The target is a bacterial response regulatory domain-containing protein.

Target sequence: MAKKIMVVDDDPDIVEYLVSIFKERGYATCSASGGEAAMEIMEREKPDLLTLDLEMPDEWGPRFYRKFSQKPEFKDLPVVVISGLAGIHLAIRKAIATVNKPFEPTQVLSIVEGAIGAP

Starting binder sequence: SAQEEAEYDDYDRVYNAHEDELVGFYEQHKAATSKGAKRRVIAAFRKRFAKYVKYPAVKQLLVELVASN

Modelled complex:
């Protein structure tokens, strides 16, 4: 089965853009616009990697990260932080990379492929 | 390494001890409706966590609050 990437970002244009990039490369995808919806979808979809926008309107990103990363099924889930801030993601302990907005598709794909391999 | 694990355990301990307070500052800043009110929340945060400036959660929250002002 294709590896699944979950996109968590409240900006629907960013979600659509990232989903399109990942789908074109052959990954399965799911998405959420905020932390509450994301928790439900993660439990259902069981993604292989998460892209996380730190600038979520409904929940402080580090608190959201702590909620899911304490669960056994998600404790080793690779997380790529996507941020409009000057590349600061200091509270996400197991983030494998940080990608600044605006970003290049090849940068994101390289990080994802390095972390979870080809689709 | 054992030293790196001890450092992360300390970060976790401080985060857990102060999580409600950190989230409280985040929420107060988000709820503030003027730039002046937001600046007062930032000032209170800086004062409250002055001795915690090395901790990642404190650094990150400060950056977020200042950037969102």
């Amino acid at each position: 089965m294709a590896k699944k990437i979950m996109v968590v970002d409240d900006d629907p244009d960013i979600v659509e853009y990232l989903v399109s990039i990942f789908k074109e490369r052959g990954y399965a995808t799911c998405s959420a616009s905020g932390g509450e919806a994301a928790m439900e979808i993660m439990e259902r979809e069981k993604p292989d990697l998460l892209t996380l926008d730190l600038e979520m309107p409904d929940e402080w990103g580090p608190r959201f990260y702590r909620k899911f990363s304490q669960k056994p099924e998600f404790k080793d889930l690779p997380v790529v932080v996507i941020s409009g801030l000057a590349g600061i993601h200091l509270a996400i302990r197991k983030a494998i990379a940080t990608v600044n907005k605006p970003f290049e598709p090849t940068q994101v794909l390289s990080i994802v492929e390095g972390a979870i391999g080809a689709p | 390494s054992a030293q790196e694990e001890a450092e992360y355990d300390d970060y976790d301990r401080v985060y857990n001890a102060h999580e409600d307070e950190l989230v409280g500052f985040y929420e107060q800043h988000k709820a503030a409706t003027s730039k002046g009110a937001k600046r007062r929340v930032i000032a209170a945060f800086r004062k409250r966590f002055a001795k915690y400036v090395k901790y990642p959660a404190v650094k990150q929250l400060l950056v977020e609050l200042v950037a969102s002002n």

All structures and outcomes here are computed from predicted models of the interface, not measured.

## Trial 1: D12E, Y15S, Q60F

In the starting binder, Asp12 forms salt bridges with target Arg66 and Arg93, Tyr15 lies against target Trp60 and Arg66, and Gln60 touches target Ala91. With all three mutated, the modelled interface deteriorates, and the starting design remains the current lead.

Binder Phe60 reaches a broad, mostly hydrophobic patch, but Ser15 has no lasting contact and Glu12 only grazes target Arg93. These losses on the binder's first helix may outweigh any benefit from the new ring.

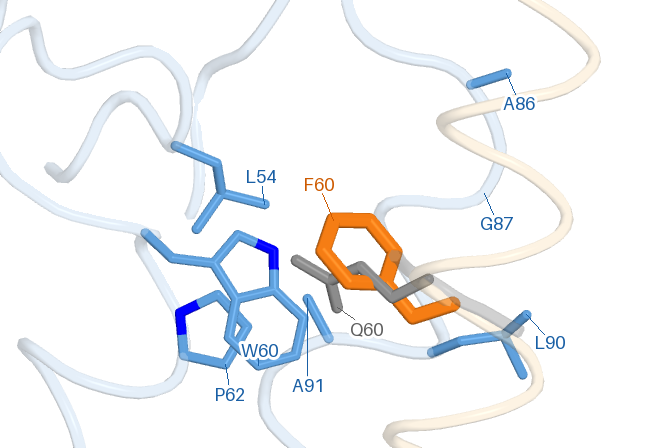
Q60F, with the old side chain in gray, the new one in orange and target residues, including Trp60, Pro62 and Leu90, in blue. The close-ups each come from a single predicted structure, whose polar contacts are dashed; the text counts only contacts that most of the models share.

## Trial 2: E64Q

Binder Glu64, on the third helix, hydrogen-bonds to target Trp60 and rests on target Leu85. Glutamine here improves the modelled interface, and E64Q is carried forward.

Gln64 sits against target Glu55 and Leu85, while binder Val23 and Ala57 gain contact with target Trp60. Removing a negative charge beside the target's acidic loop probably relieves repulsion while preserving the side chain's shape.

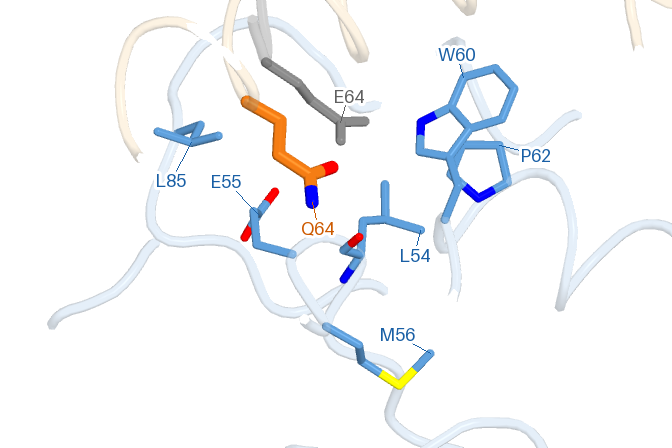
E64Q beside target Glu55, Trp60 and Leu85.

## Trial 3: D12E

This mutation adds a methylene to binder Asp12, which pairs with target Arg66 and Arg93. The modelled interface deteriorates relative to the current lead.

Glu12 keeps the same salt bridges, so the contacts do not explain the difference.

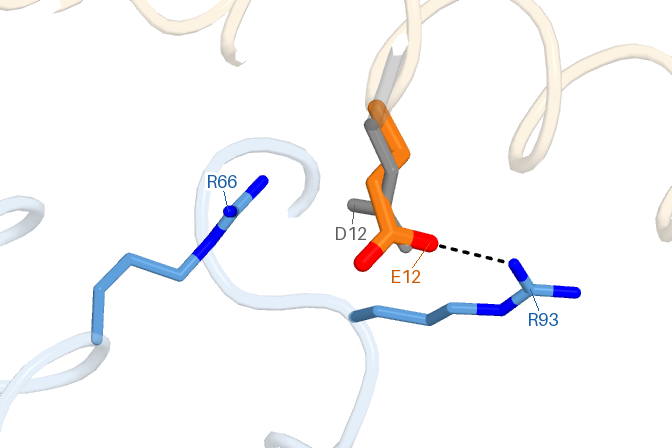
D12E with target Arg66 and Arg93.

## Trial 4: Y26W

On the first helix, binder Tyr26 hydrogen-bonds to the backbone of target Met56 and Pro57 and lies against target Glu59 and Trp60. The modelled interface improves with tryptophan, making this variant the current lead.

Trp26 covers the target loop from Pro57 through Trp60. The tyrosine's hydrogen bonds disappear, as does one from binder Lys30 to the backbone of target Asp58, but the broader ring seems to more than repay them through packing.

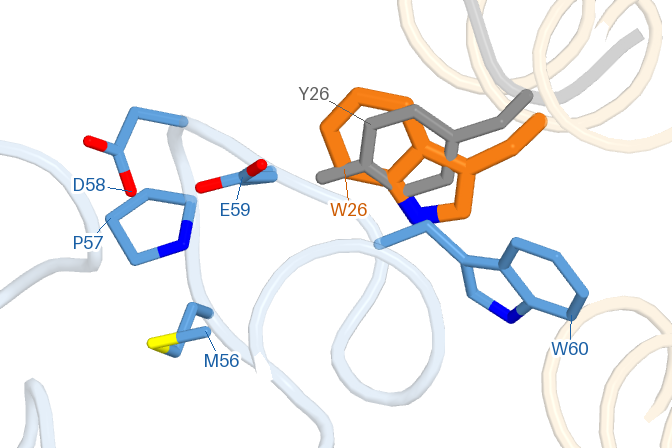
Y26W along the target loop from Met56 to Trp60.

## Trial 5: D12E, Y15L, W26Y

Binder Trp26, on the target's Pro57–Trp60 loop, returns to tyrosine. Also mutated are Asp12, paired with target Arg66 and Arg93, and Tyr15, against target Trp60 and Arg66. The modelled interface deteriorates sharply.

Tyr26 hydrogen-bonds along the loop backbone, but neither Glu12 nor Leu15 contacts target Arg66, which pairs with binder Glu19. Both the smaller ring and the rearrangement around that arginine may contribute.

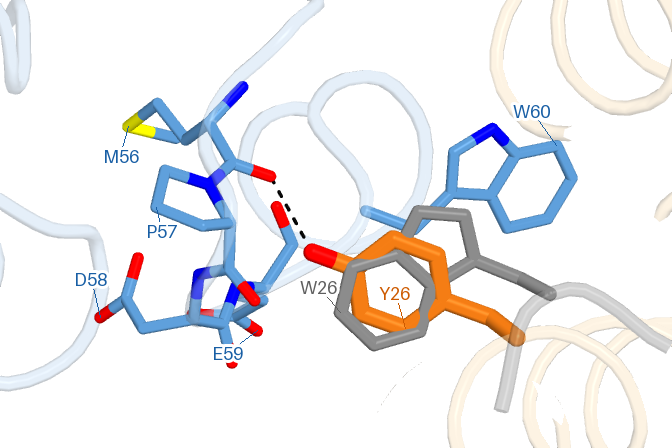
W26Y with target Met56, Pro57, Asp58, Glu59 and Trp60.

## Trial 6: Y15L

Binder Tyr15, whose ring meets target Trp60 and Arg66, now changes alone. The result is a large deterioration in the modelled interface.

Leu15 still touches both residues, but target Arg66 loses its salt bridge to binder Asp12 and forms one with binder Glu19. In this pose, the flat aromatic ring may position the arginine in a way leucine cannot.

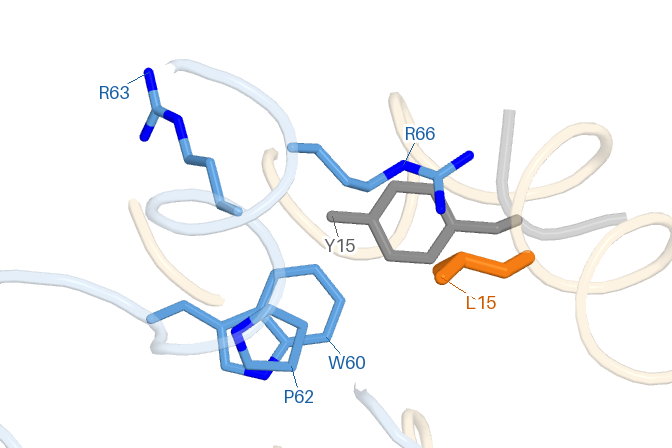
Y15L near target Trp60, Pro62, Arg63 and Arg66.

## Trial 7: D12E

Binder Asp12, bridging target Arg66 and Arg93, is lengthened by itself again, this time with Trp26 present. Once more the modelled interface deteriorates.

Glu12 holds only target Arg66, and binder Asp9 also loses its salt bridge to target Arg93. The shorter acid may fit this cluster of charges better, although trial 3 shows a cost even with the bridges intact.

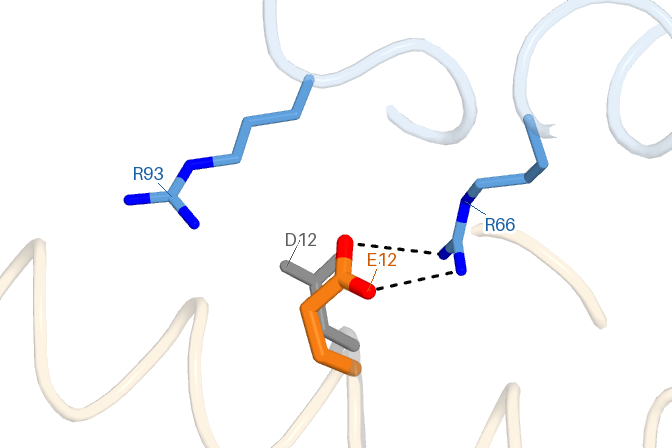
D12E in the Trp26 background, with target Arg66 and Arg93.

## Trial 8: K30E

Binder Lys30 donates a hydrogen bond to the backbone of target Pro57. When its charge is reversed, the modelled interface deteriorates markedly.

Glu30 only brushes that proline. A carboxylate cannot donate to a backbone carbonyl, and it is probably also repelled by nearby target Asp58 and Glu59.

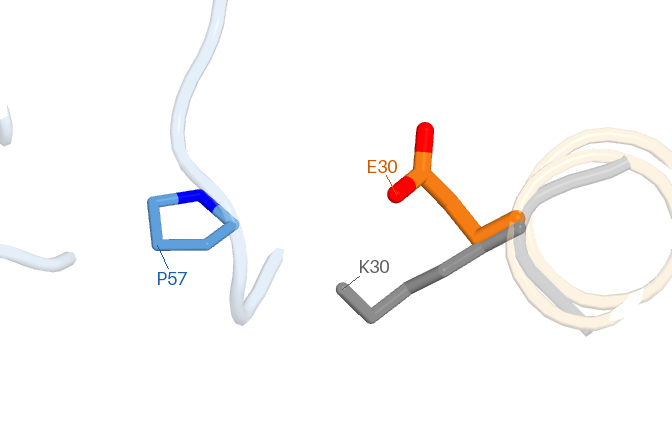
K30E next to target Pro57.

## Trial 9: D12Y, K30V, P56M

These mutations replace binder Asp12, paired with target Arg66 and Arg93, Lys30, bonded to the backbone of target Pro57, and Pro56, resting on target Leu90. Together they make the modelled interface deteriorate severely.

The binder can no longer be placed reliably, so new contacts cannot be read. Losing polar anchors at both ends of the site is a plausible cause, but no single mutation can be blamed.

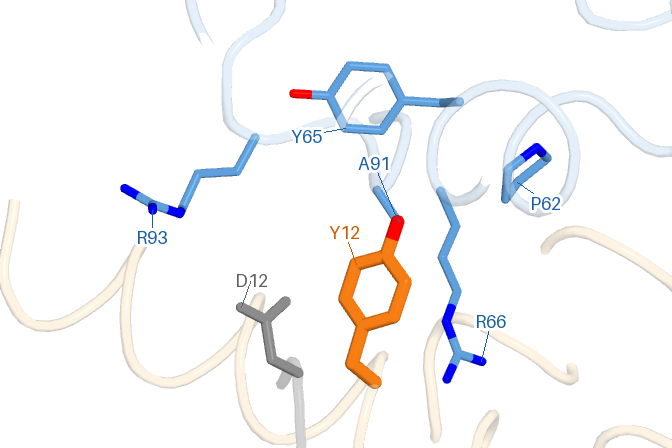
D12Y among target Tyr65, Arg66 and Arg93.

## Trial 10: Q64M

In the current lead, binder Gln64 lies against target Glu55. Swapping its amide for methionine's nonpolar thioether brings a steep deterioration in the modelled interface.

The predicted arrangement of the two chains becomes uncertain. This suggests that a polar tip matters beside the acidic loop, though there are no dependable contacts to confirm it.

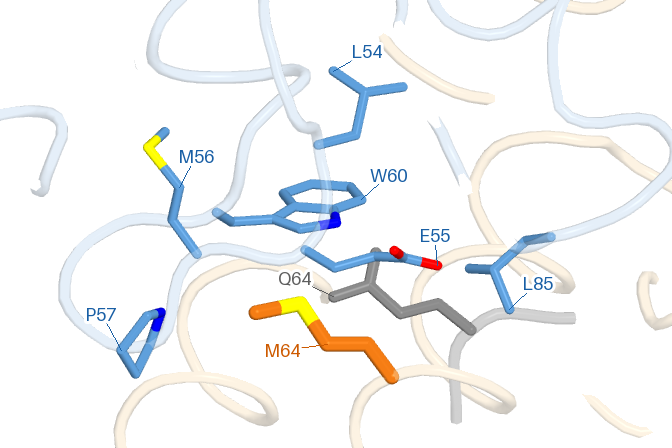
Q64M with target Glu55, Met56, Trp60 and Leu85.

## Trial 11: Q64N

Asparagine keeps the amide of binder Gln64, which touches target Glu55, on a side chain one carbon shorter. The modelled interface deteriorates greatly.

Asn64 still meets target Glu55 and adds a hydrogen bond to the backbone of target Leu54, but binder Glu19 loses its packing and salt bridge with target Arg63. The shorter reach may pull the binder out of register elsewhere.

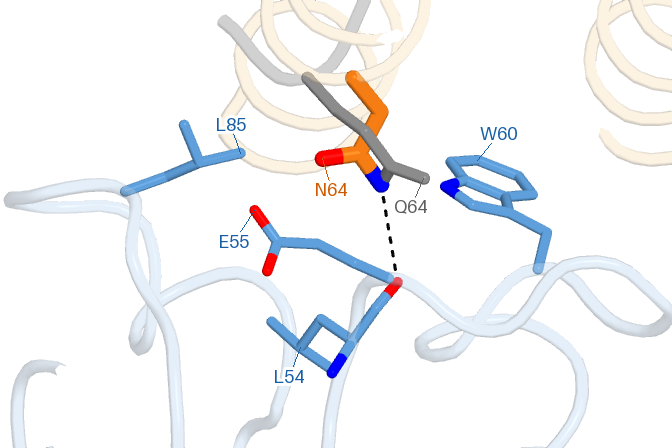
Q64N beside target Leu54, Glu55, Trp60 and Leu85.

## Trial 12: A67E

Binder Ala67, near the end of the third helix, makes only glancing contact with target Leu85. With glutamate, the modelled interface is essentially unchanged, and the mutation is not kept.

Glu67 does settle against that leucine, but extra contact at this probably peripheral spot appears to count for little.

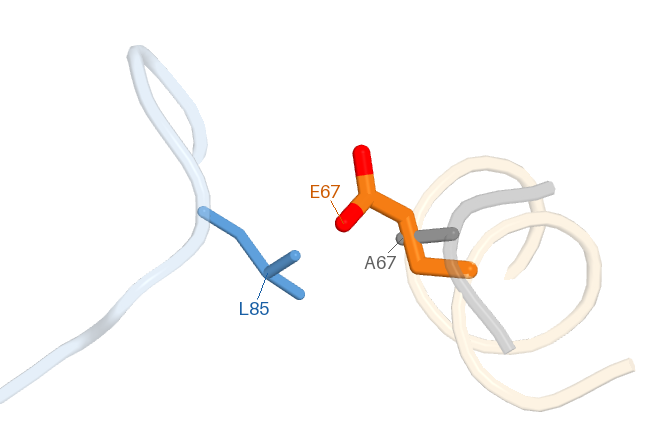
A67E next to target Leu85.

## Trial 13: L22I

Binder Leu22, which presses on target Trp60, becomes its isomer isoleucine. The modelled interface deteriorates.

Ile22 keeps that contact and binder Gln60 gains new ones, but binder Glu5, Asp9 and Asp12 all lose their salt bridges to target Arg93. Branching closer to the backbone may nudge the first helix enough to disturb its far end.

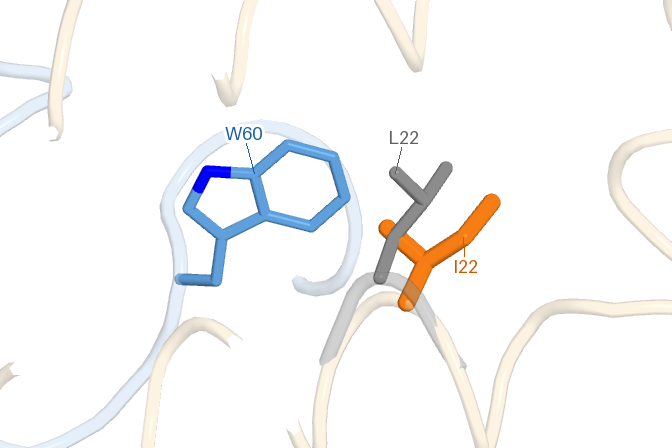
L22I against target Trp60.

## Trial 14: W26M

Binder Trp26 spans target Pro57 through Trp60. With methionine in its place, the modelled interface deteriorates heavily.

No trustworthy binding geometry emerges. A flexible hydrophobic chain probably cannot stand in for a flat ring here, consistent with tryptophan faring best at this position and tyrosine next.

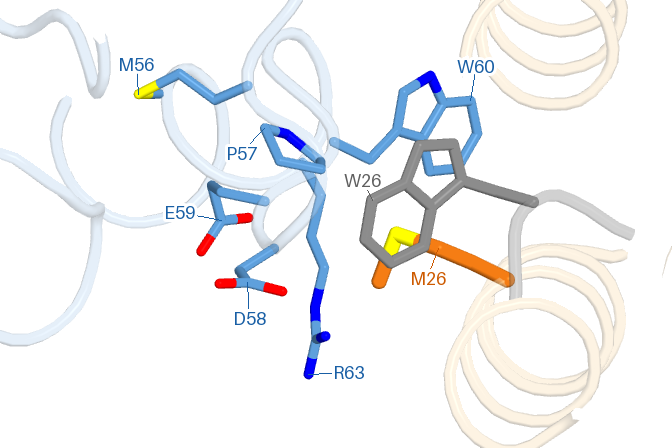
W26M with target Met56 through Trp60 and Arg63.

## Trial 15: D12E, Y15S, K59R

Binder Asp12 pairs with target Arg66 and Arg93, Tyr15 leans on target Trp60 and Arg66, and Lys59 just reaches target His89. After these three mutations, the modelled interface deteriorates substantially.

Glu12 bridges only to target Arg93, Ser15 makes no stable contact, and Arg59 skims target Gly87. Binder Val23 also parts from target Trp60. Lost packing around that tryptophan is a likely contributor, although the mutations are not separated.

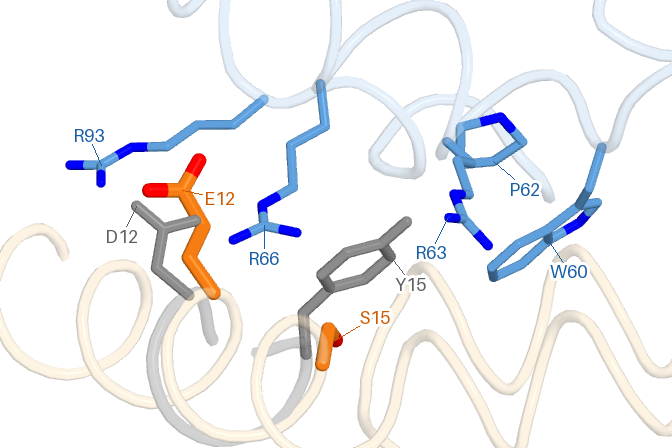
D12E and Y15S with target Trp60, Arg66 and Arg93.

## Trial 16: A57W

Binder Ala57, on the third helix, sets its methyl group against target Trp60. The modelled interface deteriorates strongly when it becomes tryptophan.

Despite its size, Trp57 hardly contacts target Trp60 or Ala91. Binder Glu19 loses its salt bridge to target Arg63, and binder Gln64 leaves target Glu55. There is probably too little room for the ring.

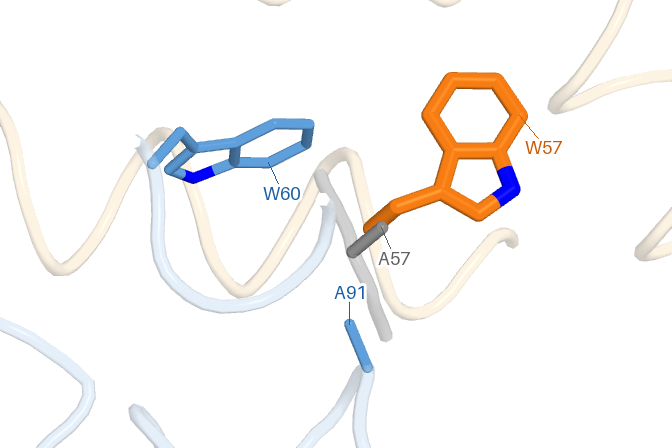
A57W near target Trp60 and Ala91.

## Trial 17: Y8M, D12E, Q60E

Binder Tyr8 rests on target Arg93, and Asp12 pairs with target Arg66 and Arg93. Binder Gln60 touches target Leu54 and Pro62 and hydrogen-bonds to target Trp60. Changing all three, the trial yields a deterioration in the modelled interface.

Met8 meets target Leu90 and Arg93, Glu12 keeps only the Arg93 bridge, and Glu60 turns to the backbone of target His89 and Leu90. Binder Lys30 loses its bond to target Pro57. The gains around target Leu90 may not cover these losses.

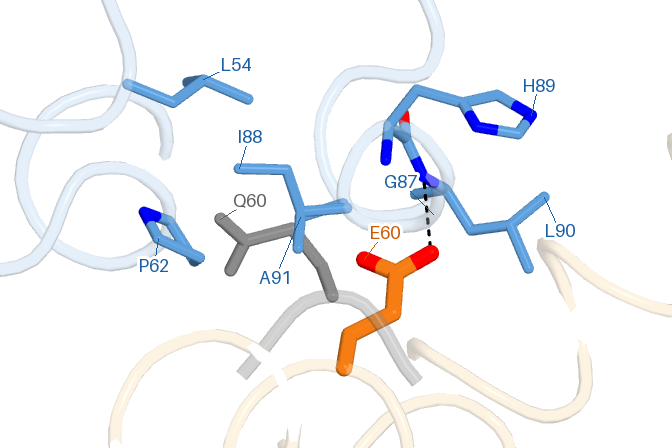
Q60E with target Leu54, Pro62 and Gly87 through Ala91.

## Trial 18: Y15F, V41I, Q64N

Binder Tyr15, against target Trp60 and Arg66, loses its hydroxyl, and Gln64, against target Glu55, is shortened. Binder Val41, on the second helix with no consistent target contact, becomes isoleucine. The modelled interface deteriorates by a wide margin.

The binder's placement is too uncertain to interpret. Q64N is very costly alone and could suffice as the cause, so little follows about the other two mutations.

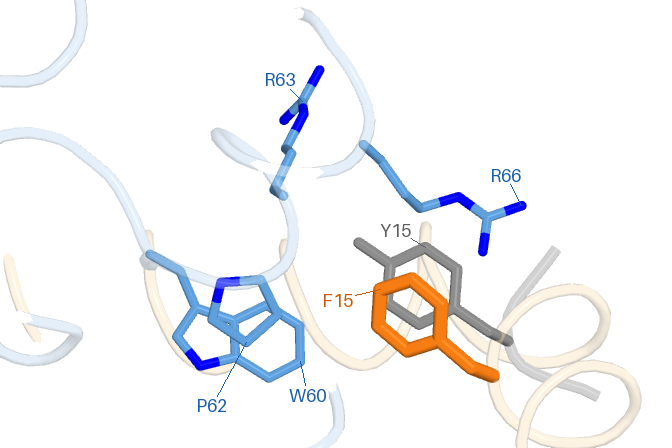
Y15F with target Trp60, Pro62, Arg63 and Arg66.

## Trial 19: D12E, Y15L, Y52E

Binder Asp12 bridges target Arg66 and Arg93, Tyr15 lies on target Trp60 and Arg66, and Tyr52, on the binder's second helix, has no persistent target contact. With this combination the modelled interface improves, and all three mutations enter the current lead.

The binder shifts on the target. Glu12 pairs with target Arg93, Leu15 touches target Trp60 and Arg66, and Glu52 still has no regular partner there. Binder Glu7 gains contact with target Leu90, and binder Tyr8 with target His89 and Leu90. Meanwhile, binder Gln60 releases target Trp60 and Pro62, and binder Trp26 releases target Asp58.

D12E and Y15L are each unfavorable alone, so the new pose may accommodate them differently. Y52E could act indirectly, but it is never tested alone, and the gain belongs to the combination.

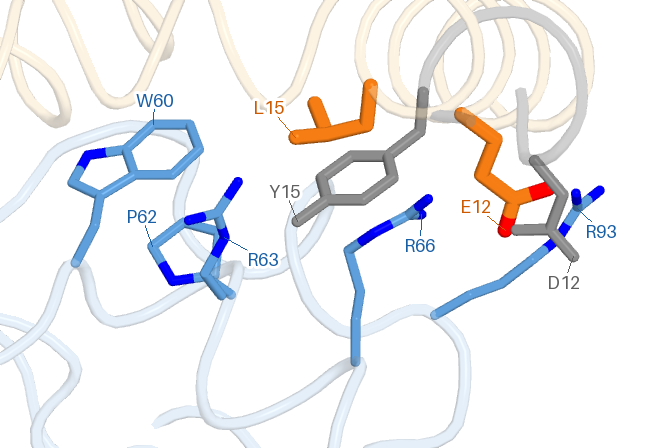
Y15L and D12E with target Trp60, Arg66 and Arg93.

## The resulting design and what the predictions favor

The best design overall comes from trial 19 and carries D12E, Y15L, Y26W, Y52E and E64Q. Its modelled interface is greatly improved over the start and is predicted with confidence.

Final binder sequence: SAQEEAEYDDYERVLNAHEDELVGFWEQHKAATSKGAKRRVIAAFRKRFAKEVKYPAVKQLLVQLVASN

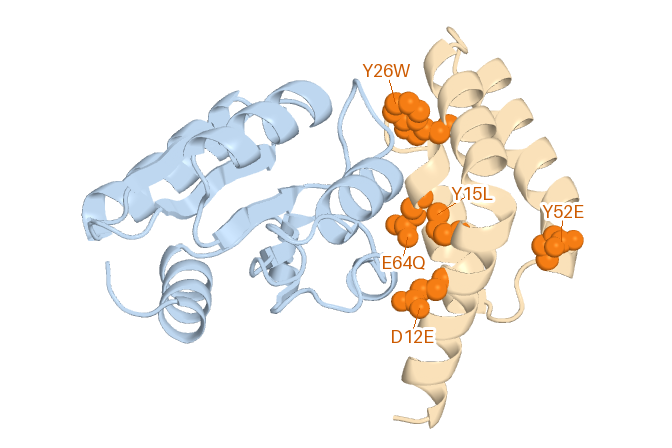
The whole final complex, with the target in pale blue, the binder in pale orange and side chains that differ from the start as orange spheres.

The predictions favor hydrophobic side chains around target Trp60, supplied in the final binder by Leu15, Leu22, Val23, Trp26 and Leu65. Along the target's acidic Glu55–Glu59 loop, they favor a broad aromatic ring at binder position 26 and a positively charged hydrogen-bond donor at 30. At position 64 they prefer glutamine, a neutral amide that ends up against target Leu85 and bonded to the backbone of target Ala86.

The target's arginines are best met by acids along the binder's first helix: Glu5, Asp9 and Glu12 for target Arg93, Glu19 for target Arg63 and Arg66, and Asp20 for target Arg63. Binder Tyr8, Tyr11 and Leu61 cover the patch around target Leu90.

The predictions disfavor acids at binder positions 30 and 64, methionine at 26 or 64, asparagine at 64, isoleucine at 22 and a bulky ring at 57. Positions 12 and 15 depend on context. Aspartate and tyrosine are preferred when each is changed alone, while glutamate and leucine come out ahead only together with Y52E, in the shifted pose.